A tryptophan lies in one strand of the binding site on this avidin family protein from Pseudomonadota, among other nonpolar side chains and near a loop that carries an aspartate and two phenylalanines. The binder is a nanobody.

Target sequence: MARDRVLRRCVMNWIGTWRNQYGSTLSITDDKEGAIRGVFSTALQDSAFFGHDLPVSGVWFGDCINFAFGISNDRVTVICSFTGMLRDGKLQTVWHVVTSQAPRQGSRSSESGWAHAVQTNADTFERVAG

Starting nanobody: QVQLQQSGGGLVQAGGSLRLSCAASGRTSDILYTGWFRQAPGKEREFVGGISLLSDITTYADSVRGRFTISRDDAKATVYLQMNSLKPEDTAVYYCATILASNIFKPGDEGKIWGQGTQVTVSS

Computed backbone of the complex, before any changes:
């Protein structure tokens, strides 16, 4: 029964380039079998992610989608995840970022508790013609 | 909360140097990026340069590239702007600003935490 529902699922074509309201791009290159793979790049020069082509991975079912990326070094680790749906020709998303950072030298208290390590907001993407 | 305290600045002759400091306090673990901006009288605030804590990439506006250098001291939660070969057109109030995770995809001044500003005056 679950297998039959997957086989009858509406097939979406997610492949292509999507651009958010700030000009940053999501290029989806693979959407086979409910998977998402691609690259995210910010257009914002004053963004912490500027200068990176960030590989994304995620899932989709019909008009709903998730994709995430991360970056890490010896001081900080970040995961950002987007969950959204198509509405009125636009991909409407909410996103969550978690940040894990090593305590600063000399600190006597935790710099980052769970409640303070998670942040969220929303982005809208439109498909770029092509 | 994150708060930024700026120091440095002042009056210097053309060709001289200054170092500005931007010290962060509070929940500094939320900071992903620190940038420097400046505003001359009657002009819009403009980007000077910044440093990402994610990538260690520094970025500079064309007008200061090669003359200004951004560095950080993690133990003091402080970011520095070393300004060399100063010109009269560098005269402005300089601001540091941090970008928290909640604003990593938004442009402009919205969502930044700002320092109080530091006057830099370069005489000819």
């Amino acid at each position: 029964m679950a297998r039959d529902r997957v086989l009858r699922r509406c097939v979406m074509n997610w492949i292509g380039t999507w651009r958010n309201q700030y000009g940053s791009t999501l290029s989806i290159t693979d959407d086979k079998e409910g998977a998402i793979r691609g690259v995210f790049s910010t257009a914002l020069q004053d963004s912490a992610f500027f200068g990176h082509d960030l590989p994304v991975s995620g899932v989709w079912f019909g008009d709903c989608i998730n994709f995430a990326f991360g970056i890490s070094n010896d001081r900080v680790t970040v995961i950002c995840s987007f969950t959204g749906m198509l509405r009125d020709g636009k991909l409407q998303t909410v996103w969550h970022v978690v940040t894990s950072q090593a305590p600063r030298q000399g600190s006597r208290s935790s710099e980052s508790g769970w409640a303070h390590a998670v942040q969220t907001n929303a982005d809208t993407f439109e498909r770029v013609a092509g | 909360q994150v708060q930024l305290q700026q120091s440095g600045g002042g009056l210097v002759q053309a060709g001289g140097s200054l170092r500005l400091s931007c010290a962060a306090s509070g929940r500094t673990s939320d900071i992903l990026y620190t940038g420097w901006f400046r505003q001359a009288p009657g002009k819009e605030r403009e980007f000077v340069g910044g440093i990402s804590l994610l990538s260690d990439i520094t970025t500079y506006a064309d007008s200061v590239r090669g003359r200004f250098t951004i560095s950080r001291d993690d133990a003091k939660a402080t970011v520095y702007l070393q300004m060399n070969s100063l010109k009269p057109e560098d005269t402005a109030v300089y601001y540091c600003a941090t970008i928290l995770a909640s604003n990593i995809f938004k442009p402009g001044d919205e969502g930044k935490i700002w320092g109080q500003g530091t006057q830099v005056t370069v005489s000819s």

All structures here are computer models, and every effect on binding is predicted by scoring them, not measured. Numbering is sequential along each chain, with no antibody scheme. Labels such as D46 refer to the target unless assigned to the binder. Mutations are always in the binder and are made on the parent sequence, the best design so far.

## Design 1

Four mutations, L to F at position 53, D to G at 56, P to S at 107 and K to E at 112, together underperform in silico. No reliable pose emerges. In the parent, the binder's D56 and K112 form salt bridges with R75 and D46. Removing both, and putting an acid where it could repel D46, is a plausible cause.

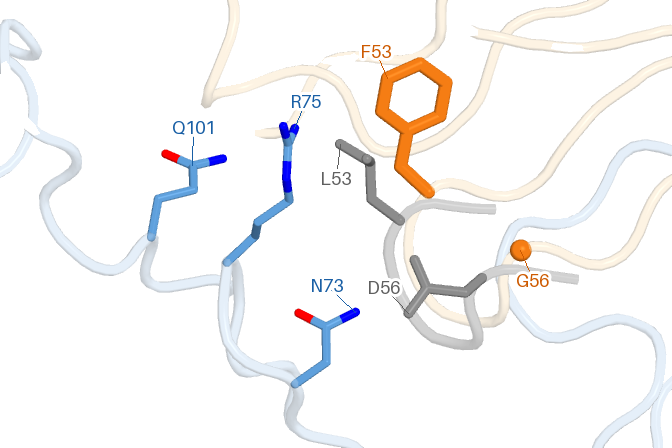
L to F at 53 and D to G at 56 near target N73 and R75, with old side chains gray, new ones orange and target residues blue. In every panel, a dashed line is a polar contact in that particular model; the text goes by what most predictions agree on, which may be fewer bonds.

## Design 2

With S to A at position 55 and A to R at 101, the prediction is level with the parent, which stays. Alanine keeps the contact with H52 and adds a backbone hydrogen bond. The CDR3 arginine hydrogen-bonds to T99, S112 and the H116 backbone, yet these additions bring no net gain.

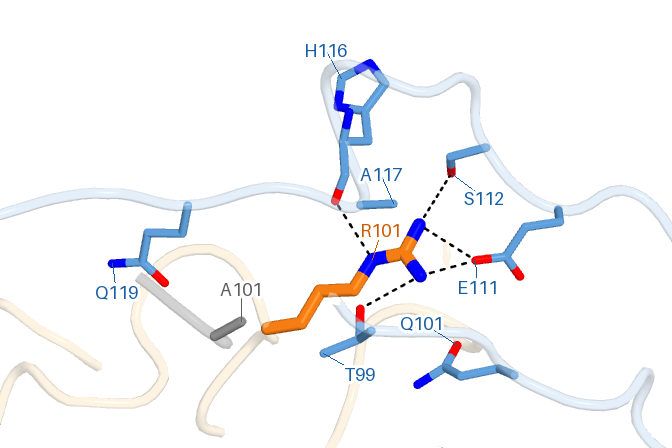
A to R at 101 near target T99, S112 and H116.

## Design 3

Y to W at position 33, with A to S at 101, comes out ahead in the prediction and becomes the parent sequence. The CDR1 tryptophan lies against D46 and A48, giving up tyrosine's contact with S47, while serine meets T99, which alanine only grazed. A broader ring may cover the loop better, but either mutation could be responsible.

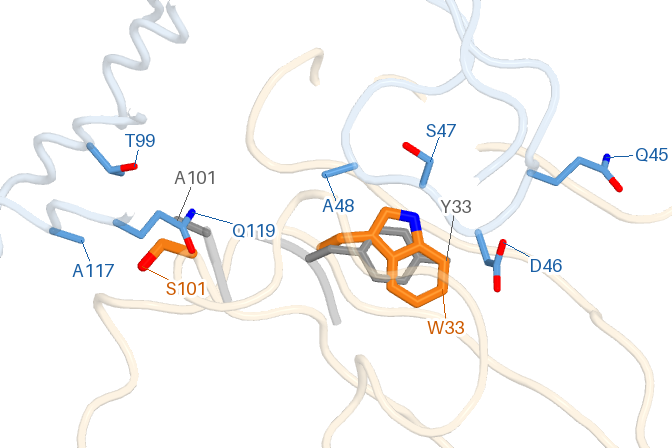
Y to W at 33 and A to S at 101 near target D46, A48 and T99.

## Design 4

I to L at position 104 and P to R at 107 leave the score essentially unchanged and are not kept. Leucine touches F49 and V97 just as isoleucine does, as befits a swap between similar nonpolar residues. Arginine retains proline's contact with Y22 but not with L44.

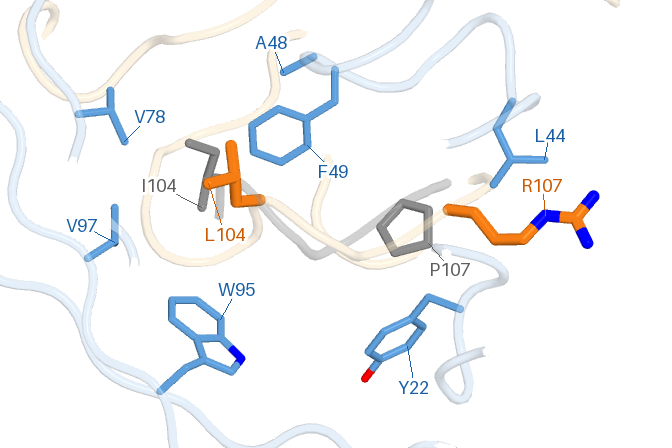
I to L at 104 and P to R at 107 near target Y22, L44, F49 and V97.

## Design 5

The design with D to E at position 30 and L to G at 32 is predicted to bind worse. Both original residues only skim the target, but the binder loses contacts elsewhere, with N73, T99 and F49. Glycine may loosen CDR1 and unsettle the neighboring loops.

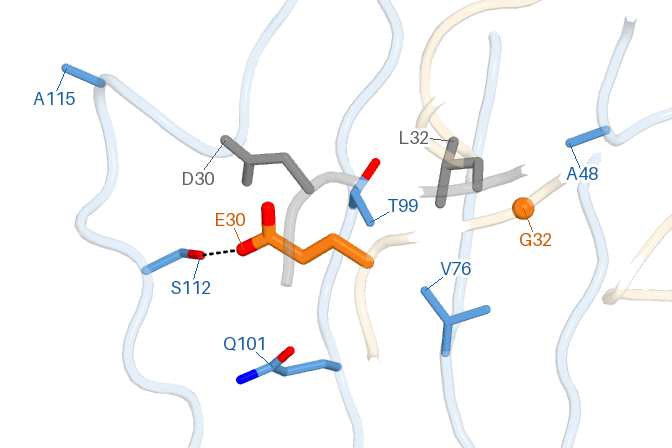
D to E at 30 and L to G at 32 near target A48, V76 and Q101.

## Design 6

A single mutation, S to L at position 55, outperforms the parent in silico and is carried forward. Serine at this CDR2 position reaches only H52, whereas leucine also reaches F49 and I71. Covering these two hydrophobic side chains probably explains the gain, despite a few contacts lost elsewhere.

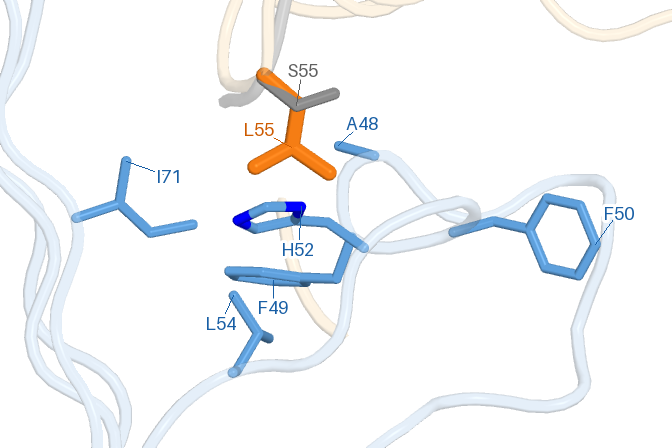
S to L at 55 near target F49, H52 and I71.

## Design 7

Combining L to V at position 53 with L to Q at 55 is inferior by the score. Valine touches V76 but loses the backbone hydrogen bond to N73. Glutamine hydrogen-bonds to H52 and leaves F49, so a polar amide may be a poor substitute for leucine here.

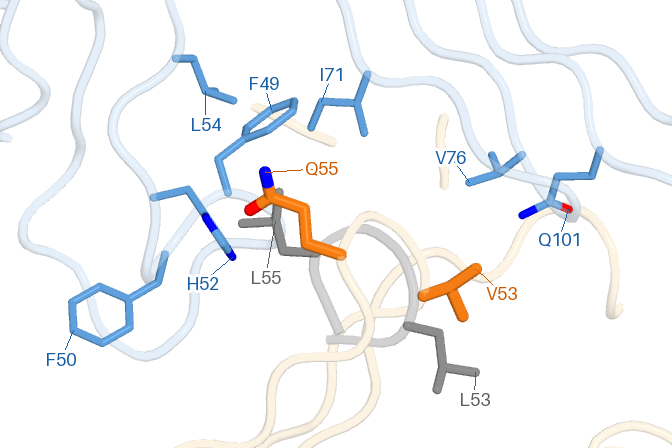
L to Q at 55 and L to V at 53 near target F49, H52, I71 and V76.

## Design 8

W to D at position 33 falls far behind in the prediction, and the model cannot place the binder with confidence. A large ring resting on D46 and A48 gives way to a small acid. Lost packing and repulsion from D46 are both likely reasons.

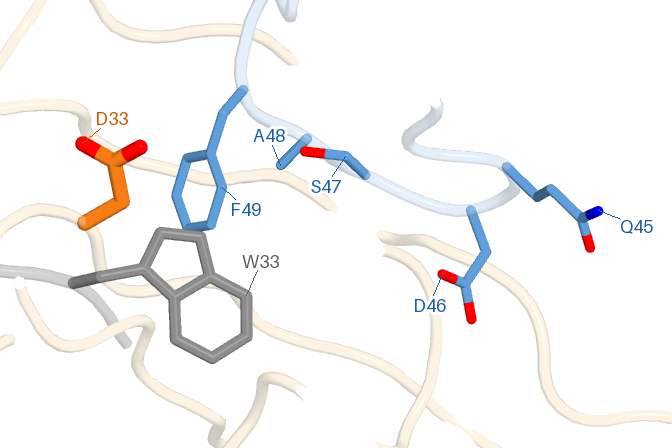
W to D at 33 near target D46 and A48.

## Design 9

I to L at position 57, together with F to G at 105, is superior by the score and supplies the next parent sequence. Leucine adds H52 to an existing contact with G51. Glycine abandons phenylalanine's packing against F49, C80, F82, W95 and V97, keeping the backbone hydrogen bond to Q119. The contacts do not readily explain the gain, although a more flexible CDR3 might settle better against the strand.

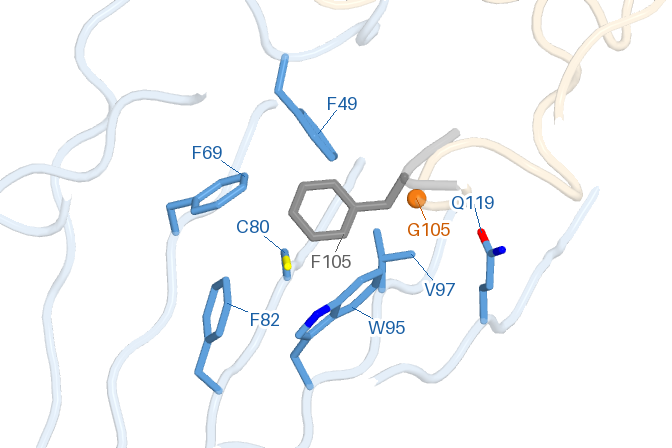
F to G at 105 near target F49, W95, V97 and Q119.

## Design 10

D to E at position 30, S to G at 52, I to S at 104 and G to V at 105 are together predicted to bind far worse. The pose shifts. Position 52 loses its hydrogen bond to the A48 backbone, position 104 no longer covers A48, F49 and V97, and both 104 and 105 lose their backbone bonds to Q119. Several anchors disappear at once, so their costs cannot be separated.

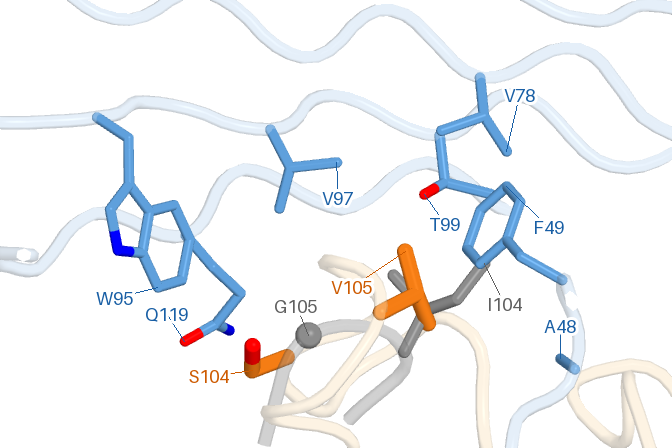
I to S at 104 and G to V at 105 near target F49, V97 and Q119.

## Design 11

L to I at position 32 ties with the parent in silico, and leucine is retained. Isoleucine leaves V76 and just brushes A48, while the binder's I104 gains V78 and T99. These small changes may offset one another.

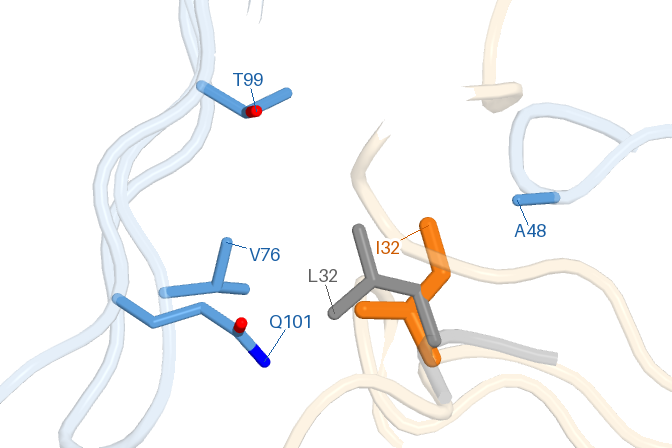
L to I at 32 near target A48 and V76.

## Design 12

Changing K to L at position 106 and P to L at 107 makes no clear difference to the prediction, so the parent stands. Where lysine hardly meets the target, leucine contacts F40, F49, C80, F82 and W95. The second leucine adds W95 and N121 to Y22. As design 9 also suggests, filling the pocket around W95 need not improve the score.

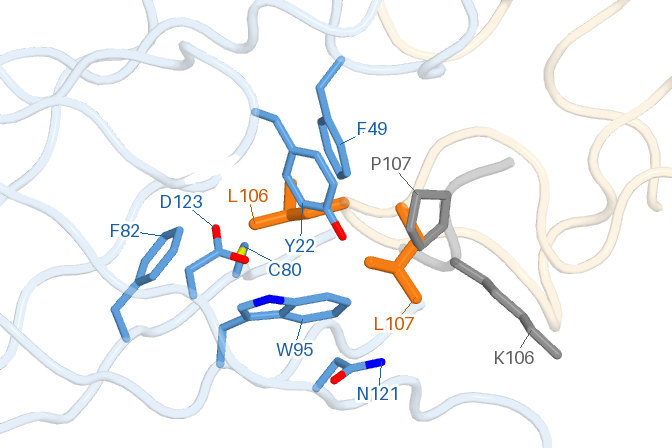
K to L at 106 and P to L at 107 near target Y22, F82 and W95, with the old binder overlaid on the new pose.

## Design 13

W to Y at position 33, L to S at 55, G to F at 105 and K to R at 112 underperform by a wide margin in silico. The first three restore starting residues. Tyrosine gains a hydrogen bond to the Q45 backbone, and phenylalanine returns to W95 but without the bond to Q119. Serine loses F49 and I71, a likely cost given design 6. Arginine keeps only the salt bridge among lysine's contacts with D46.

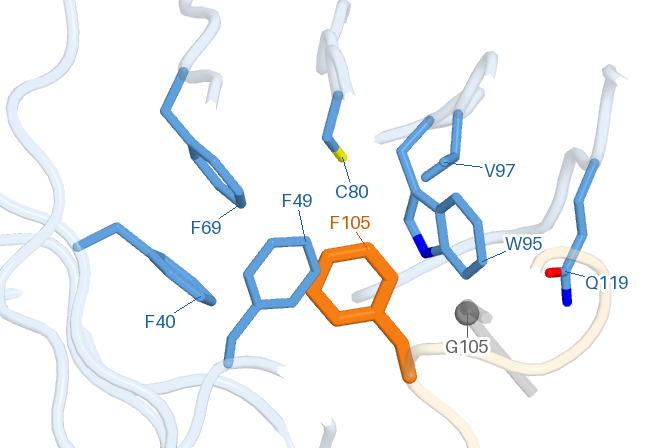
G to F at 105 near target F49, W95 and Q119.

## Design 14

S to E at position 29, S to G at 52, L to Q at 55 and P to F at 107 come out behind in the prediction. Glutamate loses a backbone hydrogen bond to Q101, and phenylalanine trades Y22 for L44. Glycine again forfeits the bond to A48, and glutamine again leaves F49. Both recurring losses are suspects, though neither is isolated.

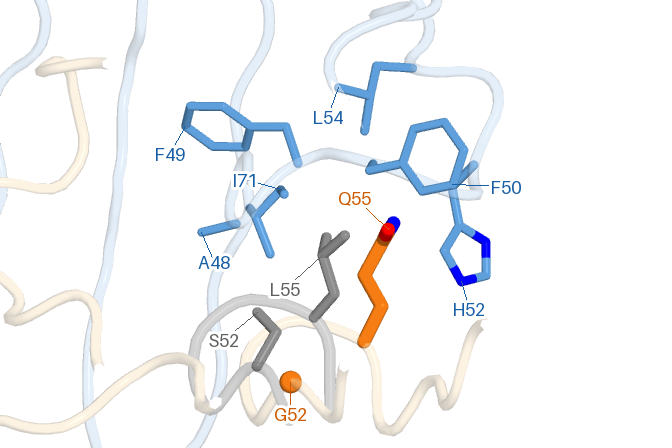
L to Q at 55 and S to G at 52 near target A48, F49 and H52.

## Design 15

The pair L to S at position 57 and S to M at 101 is inferior by the score. Serine is apparently too short to maintain leucine's packing on G51 and H52. Methionine extends to A115, H116 and A117 but cannot make the side-chain hydrogen bonds of a serine, and the bond to Q101 disappears.

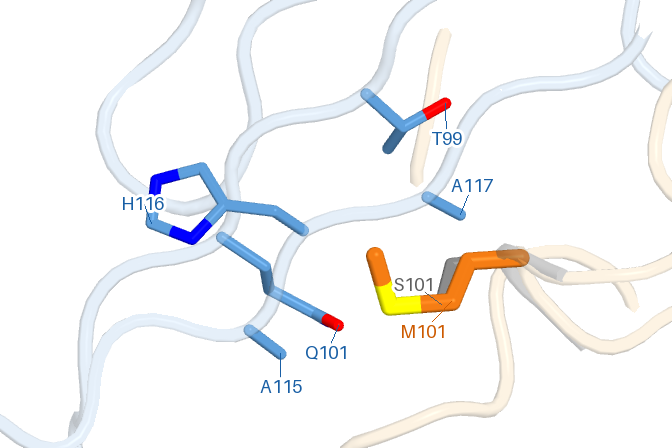
S to M at 101 near target T99, Q101 and H116.

## Design 16

With L to I at position 32, L to I at 55, D to F at 56 and K to R at 112, predicted binding is far worse. Position 32 again leaves V76, phenylalanine rests on N73, and arginine preserves the contacts with D46. Isoleucine 55 keeps F49 but exchanges I71 for G51, while the binder's L54 and L57 lose V78 and H52. Branching close to the backbone may disturb CDR2, although the contacts hardly account for so large a drop.

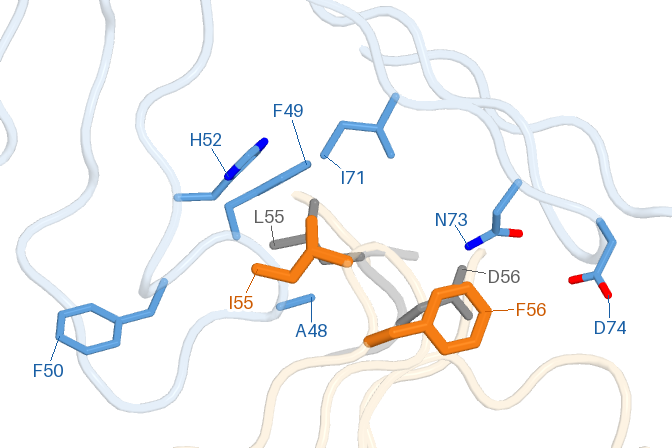
L to I at 55 and D to F at 56 near target F49, I71 and N73.

## Design 17

L to F at position 53, T to S at 59, I to L at 104 and D to P at 109 together outperform the parent in silico and are adopted. Positions 53 and 59 keep their partners, N73 and R75 for the first and F50 for the second. Leucine 104 trades A48 for V78 while holding F49, V97 and Q119, and the binder's D30 gains a hydrogen bond to Q101. Proline has no lasting target contact but may stiffen CDR3. No single mutation can take the credit.

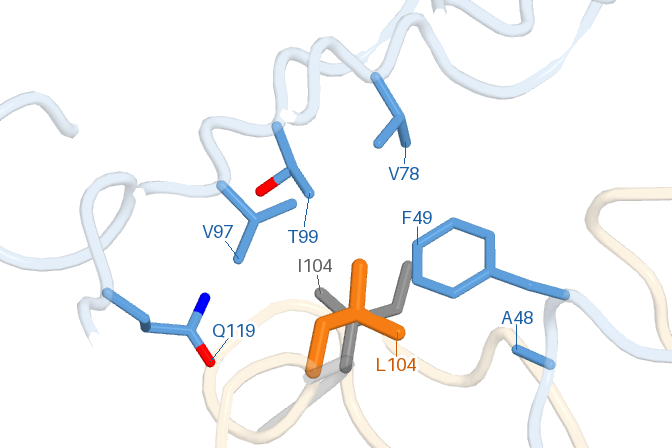
I to L at 104 near target F49, V78, V97 and Q119.

## Design 18

L to V at position 54, L to Y at 55, S to I at 59 and K to Y at 112 land far behind in the prediction, with no dependable pose. In the parent, the two leucines share F49 and I71, serine touches F50, and lysine pairs with D46. Reshaping the hydrophobic contact while removing that charge probably disrupts too much.

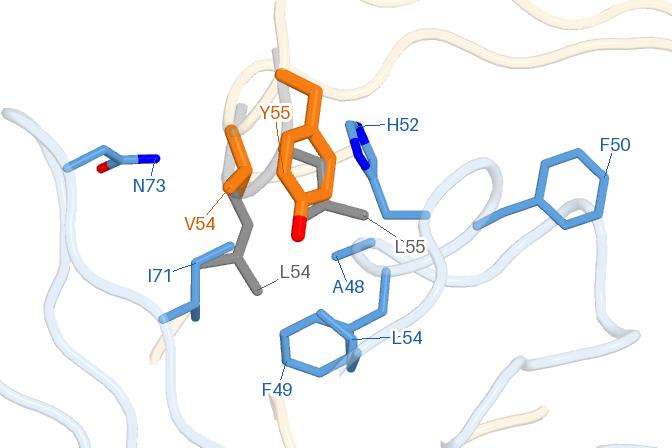
L to V at 54 and L to Y at 55 near target A48, F49 and I71.

## What the target favors

Design 17 is the best overall. It has a confidently modelled interface and is predicted to bind far better than the starting nanobody.

Final sequence: QVQLQQSGGGLVQAGGSLRLSCAASGRTSDILWTGWFRQAPGKEREFVGGISFLLDLTSYADSVRGRFTISRDDAKATVYLQMNSLKPEDTAVYYCATILSSNLGKPGPEGKIWGQGTQVTVSS

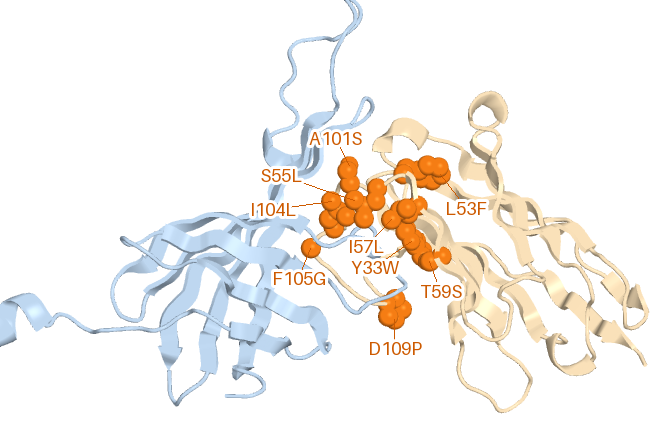
The final complex, with the target pale blue, the binder pale orange and side chains that differ from the start as orange spheres.

The predictions favor nonpolar side chains around F49. Leucines at binder positions 54 and 55 cover it along with I71, leucine or isoleucine at 104 covers it along with V97, and leucine at 57 rests on G51 and H52. The adjoining stretch of loop suits tryptophan at 33, lysine at 112 to pair with D46, and serine at 52 to bond with the A48 backbone. CDR3 fares well with serine at 101 and glycine at 105, its backbone hydrogen-bonding to Q119 and N121.

The predictions argue most directly against an acid at 33 and serine at 55. Designs with glutamine at 55, glycine at 52 or no positive charge at 112 also score worse, though always alongside other mutations. Extra bulk in the W95 pocket brings no evident predicted benefit.